Single substitutions in a minibinder against a bacterial recombinase domain-containing protein

Target sequence: MKLPYGYVLAGEEIIVHEGKADVVRSIFEYYLVGASLGKIVDMLFAKSIPSPTGNPKWTRAAVDKLLTNKKYIPIVGMKVYLDTQFEKGHRCNVDYDKAGHPRKSTRYQSSSIEME

Starting binder sequence: EEEEKRLSRAMKKLWKLSGKLAKYFAKYLDYYNKNNGNVSDEDVDNMDFGDEDDDEDVEELLEEFKDYLKARLRQ

Predicted starting complex, target first:
């Protein structure tokens, strides 16, 4: 069984790795203040925070997977997690105009919430 | 040892609650989409999230979730 980034096994106990939990909280915060997945990757790289696999730079996919993982609710809380899912749904359903500006959609993608 | 076992039990409980929350949210989104975004506080209170037999922690989780939804609907 592979534990999510931020959790470690101490004997048979699953506990929070506090340093990595701070990284997790930062990723959610960056996302909620408007940062793109790519911007978050750049910010993590600038802080010399390696990916869960040990690479110097996270992938956008790894950041996206982290943001949808319900196992982070104990670290970030219900409000932050749910706000993030709404924001992700909003970004996934947004149409872009010719200038590249997003417009809001009223439909949310339920499948992205059911991952895991 | 007693504290460590309580911490492990607490983490397992928290992840179980996290799974329930994700399911409640999925049910809410289904309803939201089927009703074209027309959801009221009364609708939230009357929704069947399908989890009635659980302990006090699950009941508390559901009430907290409903409060979250109502607060968000006012935004």

All structures and binding outcomes reported here were computed, and none was measured experimentally.

1. The first design introduced Y68M in helix 3 of the binder. The tyrosine had packed against target K79, L82 and F86 and hydrogen-bonded to both the backbone and side chain of D83. Predicted affinity was greatly diminished, and the starting binder remained the parent sequence. Methionine touched target M78, K79 and L82 but lost F86 and the bonds to D83, suggesting that a flexible hydrophobic chain could not replace a ring bearing a hydroxyl.

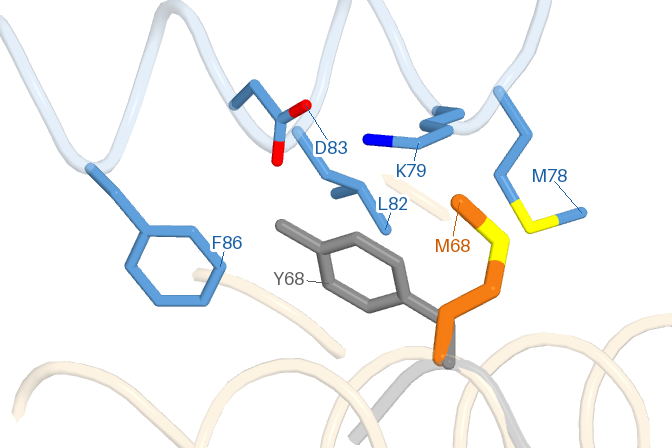
Y68M beside target M78, K79, L82, D83 and F86, with the old side chain in gray, the new one in orange and target residues in blue. Here and below, any dashes link polar atoms that lie close in one sampled model; the text counts only contacts that most of the models share.

2. R72G, one turn further along helix 3, removed an arginine that formed a salt bridge with target D83 and rested against F86. On this prediction, the substitution would make binding weaker, and it was set aside. Glycine made no consistent contact with the target. Loss of the charge pair and the packing was the likely cause, perhaps compounded by the poor helix propensity of glycine.

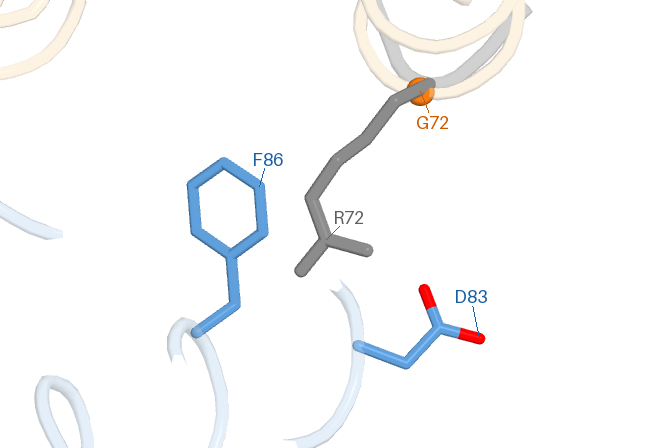
R72G with target D83 and F86.

3. Y32V replaced a helix 1 tyrosine that lay against target Y108. The modelling indicated that this probably made little difference to binding, and the parent sequence was kept. Valine had no lasting contact with the target, so the pairing of the tyrosines at this target loop appeared to contribute little.

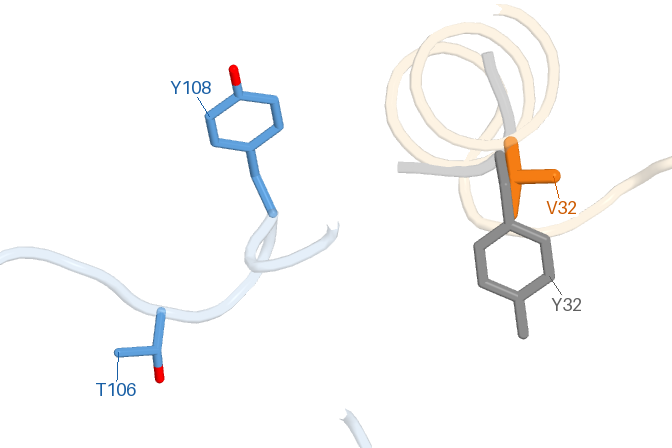
Y32V with target T106 and Y108.

4. A22V enlarged a helix 1 residue that packed against target K70. This variant was predicted to bind the target better and became the parent sequence. Valine kept K70 and also reached target Y81, while binder L29 gained contact with target F86. The added methyl groups plausibly filled space that alanine had left open beside the aliphatic part of the lysine.

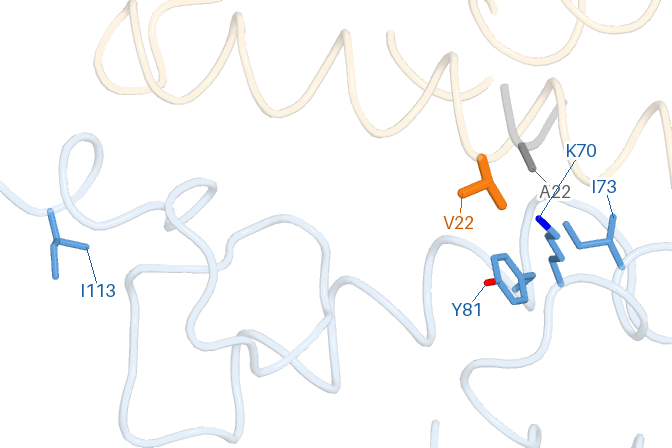
A22V among target K70, I73, Y81 and I113.

5. F65N altered a helix 3 phenylalanine that sat against target M78 and L82. Computed affinity fell far below that of the parent sequence, and the substitution was rejected. The binder could no longer be placed on the target with confidence, so no new contacts could be assigned. A small polar amide was presumably a poor match for this hydrophobic patch, and may also have disturbed the binder's own packing.

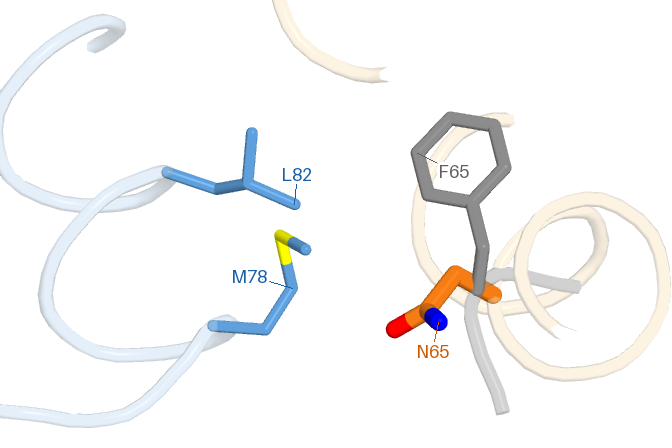
F65N with target M78 and L82.

6. M11I changed a helix 1 methionine that contacted the target strand residues Y7 and I14. According to the prediction, the substitution would strengthen binding, and it joined A22V in the parent sequence. Isoleucine kept both partners and added target I15. Nearby, binder E4 met target I15, binder K5 met target E13, and binder S8 regained a hydrogen bond to E13. A shorter, branched side chain may have let this end of the helix settle more closely onto the strands.

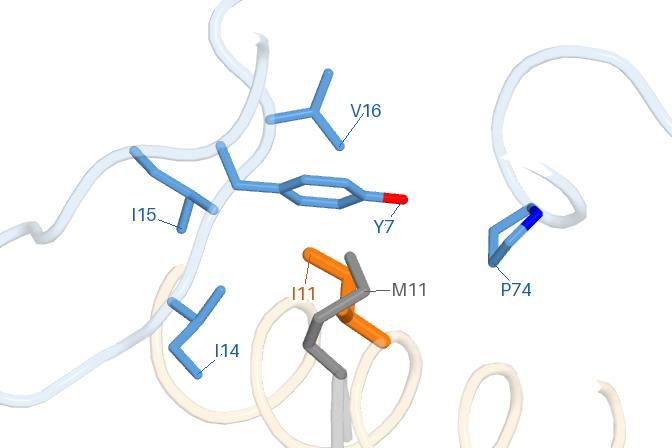
M11I with target Y7, I14, I15, V16 and P74.

7. I11L exchanged the new isoleucine, which touched target Y7, I14 and I15, for its isomer. Modelled binding was probably no different, and isoleucine stayed. Leucine held Y7 and I14 but traded I15 for target P74. Some neighbouring contacts lapsed, including a hydrogen bond from binder W15 to target Y7. The earlier gain therefore seemed to reflect compact aliphatic packing in general, with no particular need for β-branching or for contact with I15.

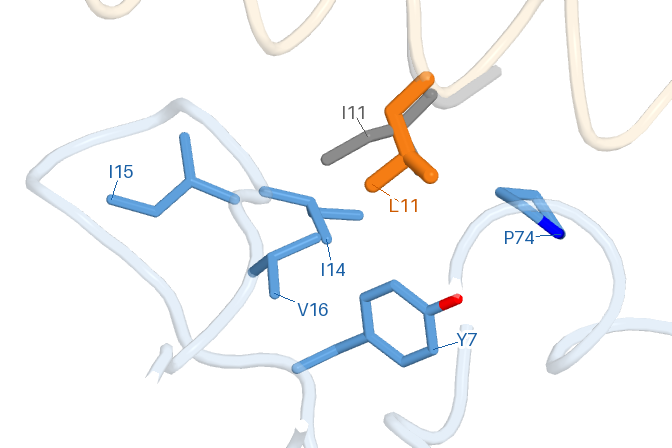
I11L with target Y7, I14, I15, V16 and P74.

8. K12R replaced a helix 1 lysine that only grazed target I14. The variant showed neither gain nor loss in predicted binding and was not adopted. Arginine packed against I14, while binder V22 lost a contact with target M115. Either long, basic side chain apparently suited this marginal position.

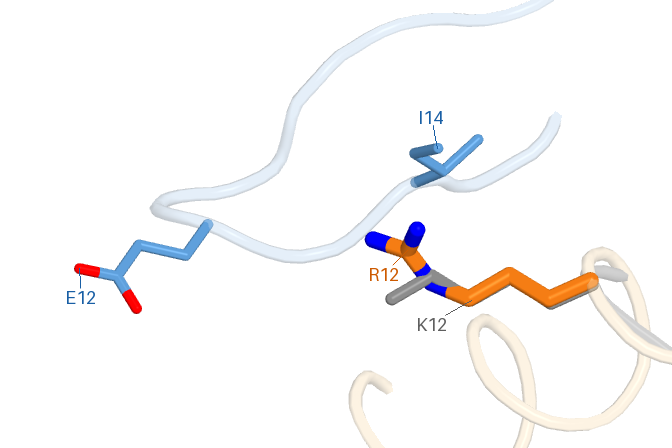
K12R near target E12 and I14.

9. L29I concerned a helix 1 leucine that, in the current parent sequence, lightly brushed target F86, Y108, S110 and I113. Predicted affinity was retained at about the same level, and leucine was kept. Isoleucine settled against F86. Binder N33 and Y68 gained contacts with target R107 and M78, respectively, whereas binder L21 lost target I73 and binder F65 lost M78. These small rearrangements may have offset one another.

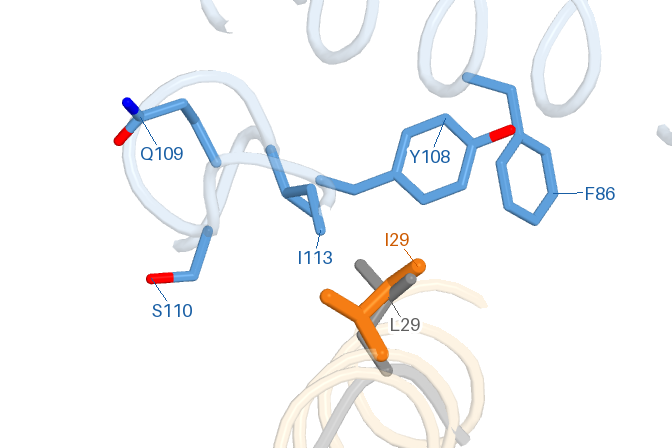
L29I among target F86, Y108, Q109, S110 and I113.

10. N35R placed a positive charge in helix 1, where asparagine had made no consistent target contact. On this prediction, binding would be essentially unchanged, so the parent sequence stood. Arginine also found no partner, and presumably lay too far from the target for its charge to matter.

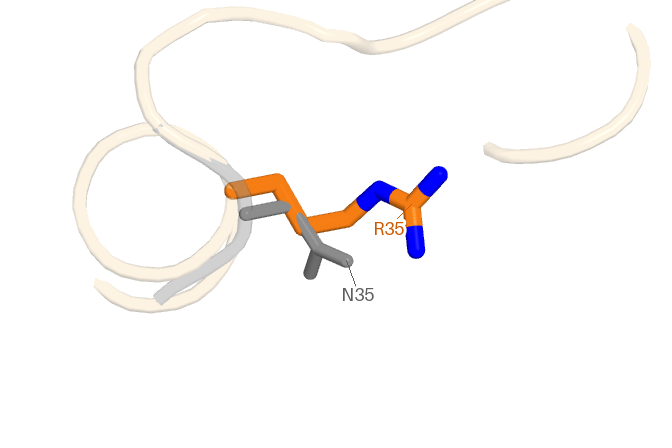
N35R, with no target residue close enough to be drawn.

11. F65N was introduced again, now in a parent sequence carrying both A22V and M11I, where the phenylalanine still packed against target M78 and L82. The calculation indicated that it probably impaired binding severely, and it was discarded. Once more, no reliable bound arrangement emerged. The improved packing at binder position 11 evidently could not compensate for losing this aromatic ring.

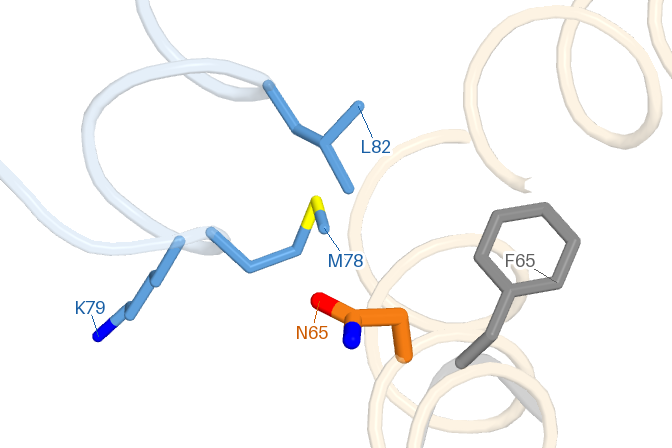
F65N with target M78, K79 and L82.

12. E3F put an aromatic residue near the start of helix 1, in place of a glutamate that did not engage the target. The variant was predicted to bind about as well as the parent sequence and was not carried forward. Phenylalanine likewise stayed clear of the target, although binder L7 gained contact with target I15. Hydrophobic bulk seemed to offer nothing without a surface to cover.

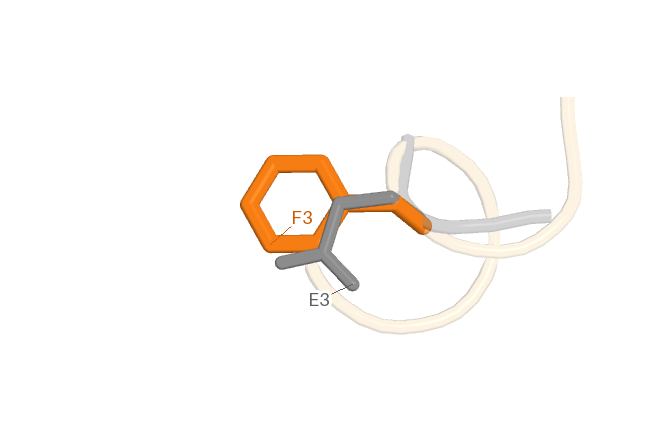
E3F, with no target residue near enough to be shown.

13. E59L replaced a helix 3 glutamate that had no regular partner on the target. Computed affinity stayed level with that of the parent sequence, which was kept. Leucine made no steady contact either, and a new contact between binder N33 and target R107 brought no evident benefit. The position appeared to lie outside the binding surface.

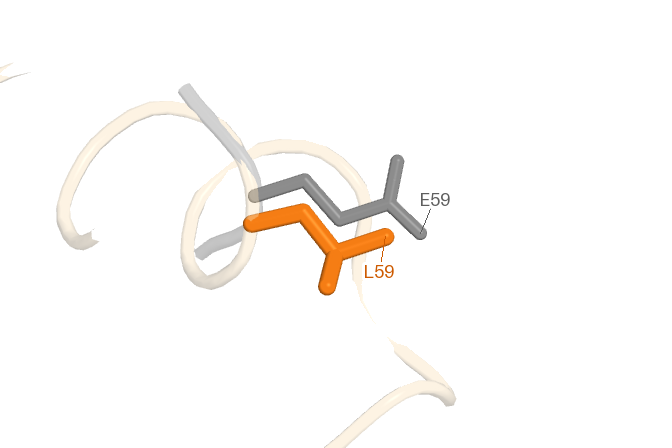
E59L, with no target residue within drawing range.

14. E4I substituted a helix 1 glutamate that lay against target E13 and I15. In the model, this would leave binding much as it was, and the substitution was not taken up. Isoleucine kept E13 and exchanged I15 for target A10. Removing a negative charge beside an acidic target residue might have been expected to help, but the end of the helix was probably exposed enough to tolerate either side chain.

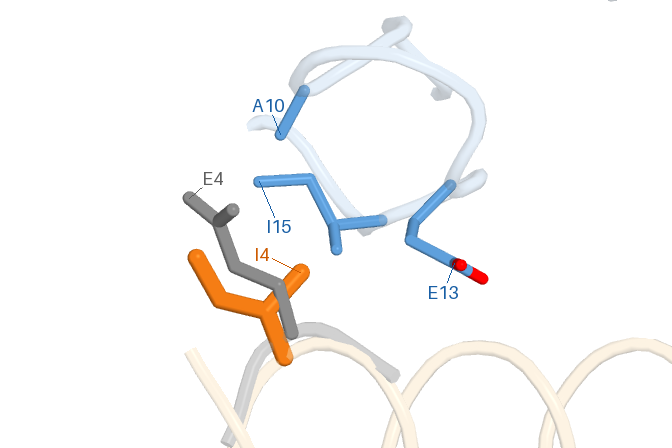
E4I with target A10, E13 and I15.

15. W15E replaced a helix 1 tryptophan that packed against target P4, Y7, I14, K71 and P74 and hydrogen-bonded to Y7 and the backbone of K71. By prediction, it probably weakened binding drastically, and it was dropped. Glutamate retained only K71, with which it formed a salt bridge, and the binder shifted on the target. Binder L7 moved onto target L9 and binder I11 onto target M1 and L3, while binder E4, K5 and S8 lost interactions with target I15 or E13. The indole had apparently anchored the helix in a largely hydrophobic pocket, a role that a charge pair could not fill.

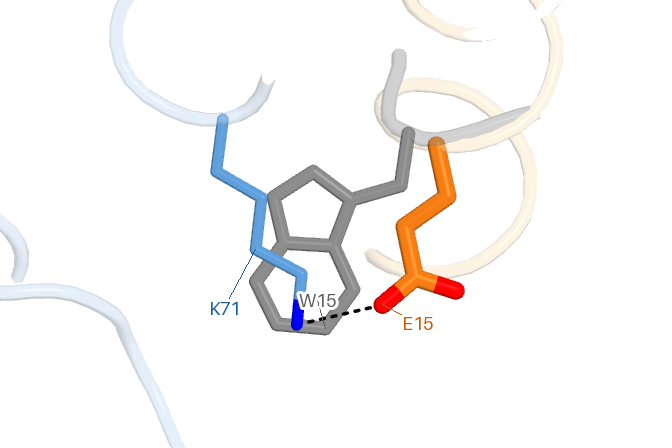
W15E with target K71, the old binder being superimposed on the new pose.

16. K5Q removed the charge from a helix 1 lysine that rested against target E13. This variant was computed to bind neither better nor worse, and lysine was retained. Glutamine packed against E13 in its turn, suggesting that the contact owed little to electrostatic attraction.

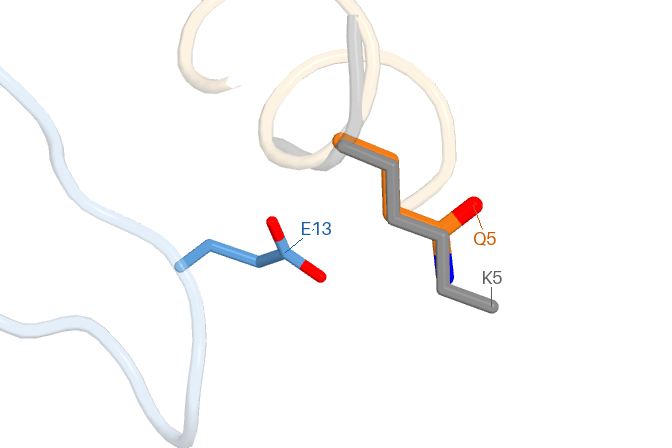
K5Q with target E13.

17. Y68H returned to the helix 3 tyrosine that contacted target K79, L82 and F86 and hydrogen-bonded to D83. Predicted affinity was diminished relative to the parent sequence, which was left unchanged. Histidine kept K79, L82 and the bond to the D83 side chain, but lost F86 and the bond to the D83 backbone. The penalty was milder than that of methionine in the earlier background, consistent with a smaller polar ring reproducing only part of the tyrosine's role.

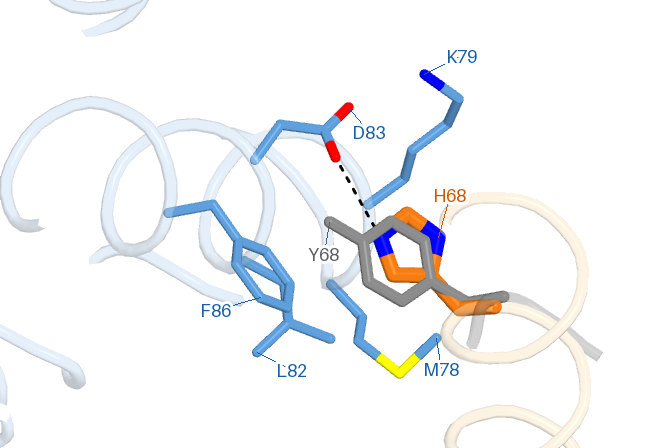
Y68H with target M78, K79, L82, D83 and F86.

18. R72I placed a branched hydrophobic residue in helix 3, where arginine had paired with target D83 and packed against F86. On this prediction, the substitution would weaken binding, and it was rejected. Isoleucine scarcely reached D83 and lost F86, and the hydrogen bond from binder W15 to target Y7 also disappeared. Since both glycine and isoleucine fell short, the length and positive charge of arginine seemed to be what the site required.

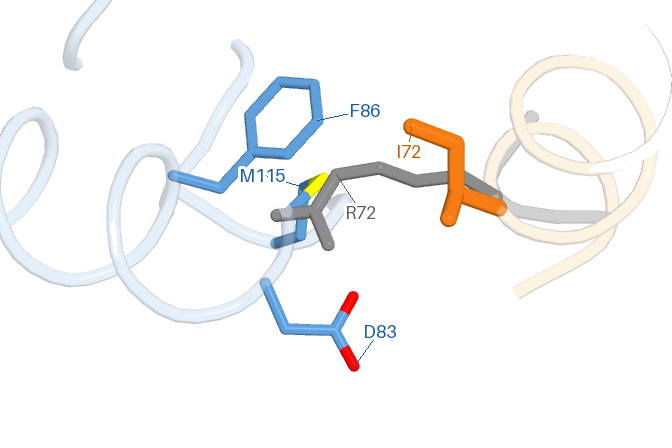
R72I with target D83, F86 and M115.

19. L7M changed a helix 1 leucine that made only glancing contact with target I14 and I15. The modelling suggested that it probably had no appreciable effect on binding, and leucine was kept. Methionine packed against I15, but this contact at the rim of the interface was apparently too minor to matter.

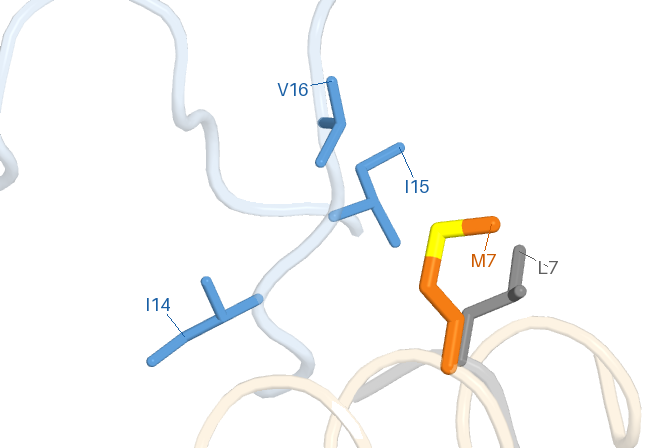
L7M with target I14, I15 and V16.

The best design overall was that of paragraph 6, which carried A22V and M11I. It was predicted to bind far better than the starting binder, and its interface was modelled with confidence.

Final binder sequence: EEEEKRLSRAIKKLWKLSGKLVKYFAKYLDYYNKNNGNVSDEDVDNMDFGDEDDDEDVEELLEEFKDYLKARLRQ

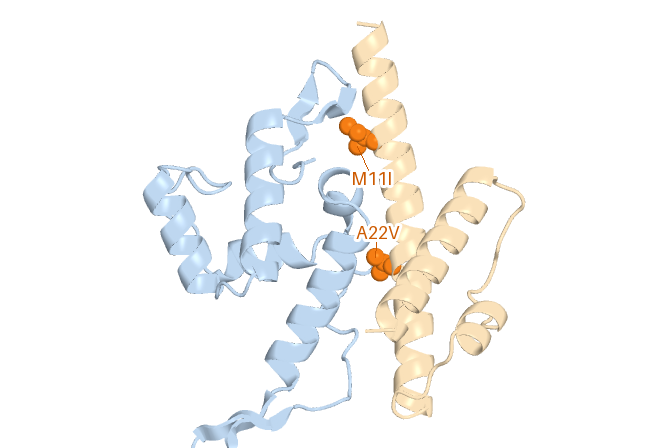
The final complex, with the target in pale blue, the binder in pale orange and the side chains that differ from the start as orange spheres.

Taken together, the predictions favored a binder that held the target in two regions. In the first, binder W15 supplied a large aromatic ring and hydrogen bonds to the pocket formed by target P4, Y7, I14, K71 and P74. Beside it, position 11 was best served by isoleucine or leucine against target Y7 and I14. In the second, the target helix running from M78 to F86 called for a hydrophobic ring at binder position 65, a tyrosine at 68 able to reach both D83 and F86, and an arginine at 72 to pair with D83. Between these regions, valine was preferred to alanine at binder position 22, where it lay against target K70 and, in the final model, M115. Binder S8, L14, S18, L21 and F25 also lined the interface but were never substituted, so their requirements remained unknown.

The predictions argued against small polar or charged replacements for binder W15 and F65, and against any substitution that gave up the interactions of Y68 or R72 with target D83 and F86. They offered no reward for the changes tried at the peripheral binder positions 4, 5, 7, 12, 29 and 32, or for adding charge or hydrophobic bulk at positions 3, 35 and 59, which stayed out of contact with the target.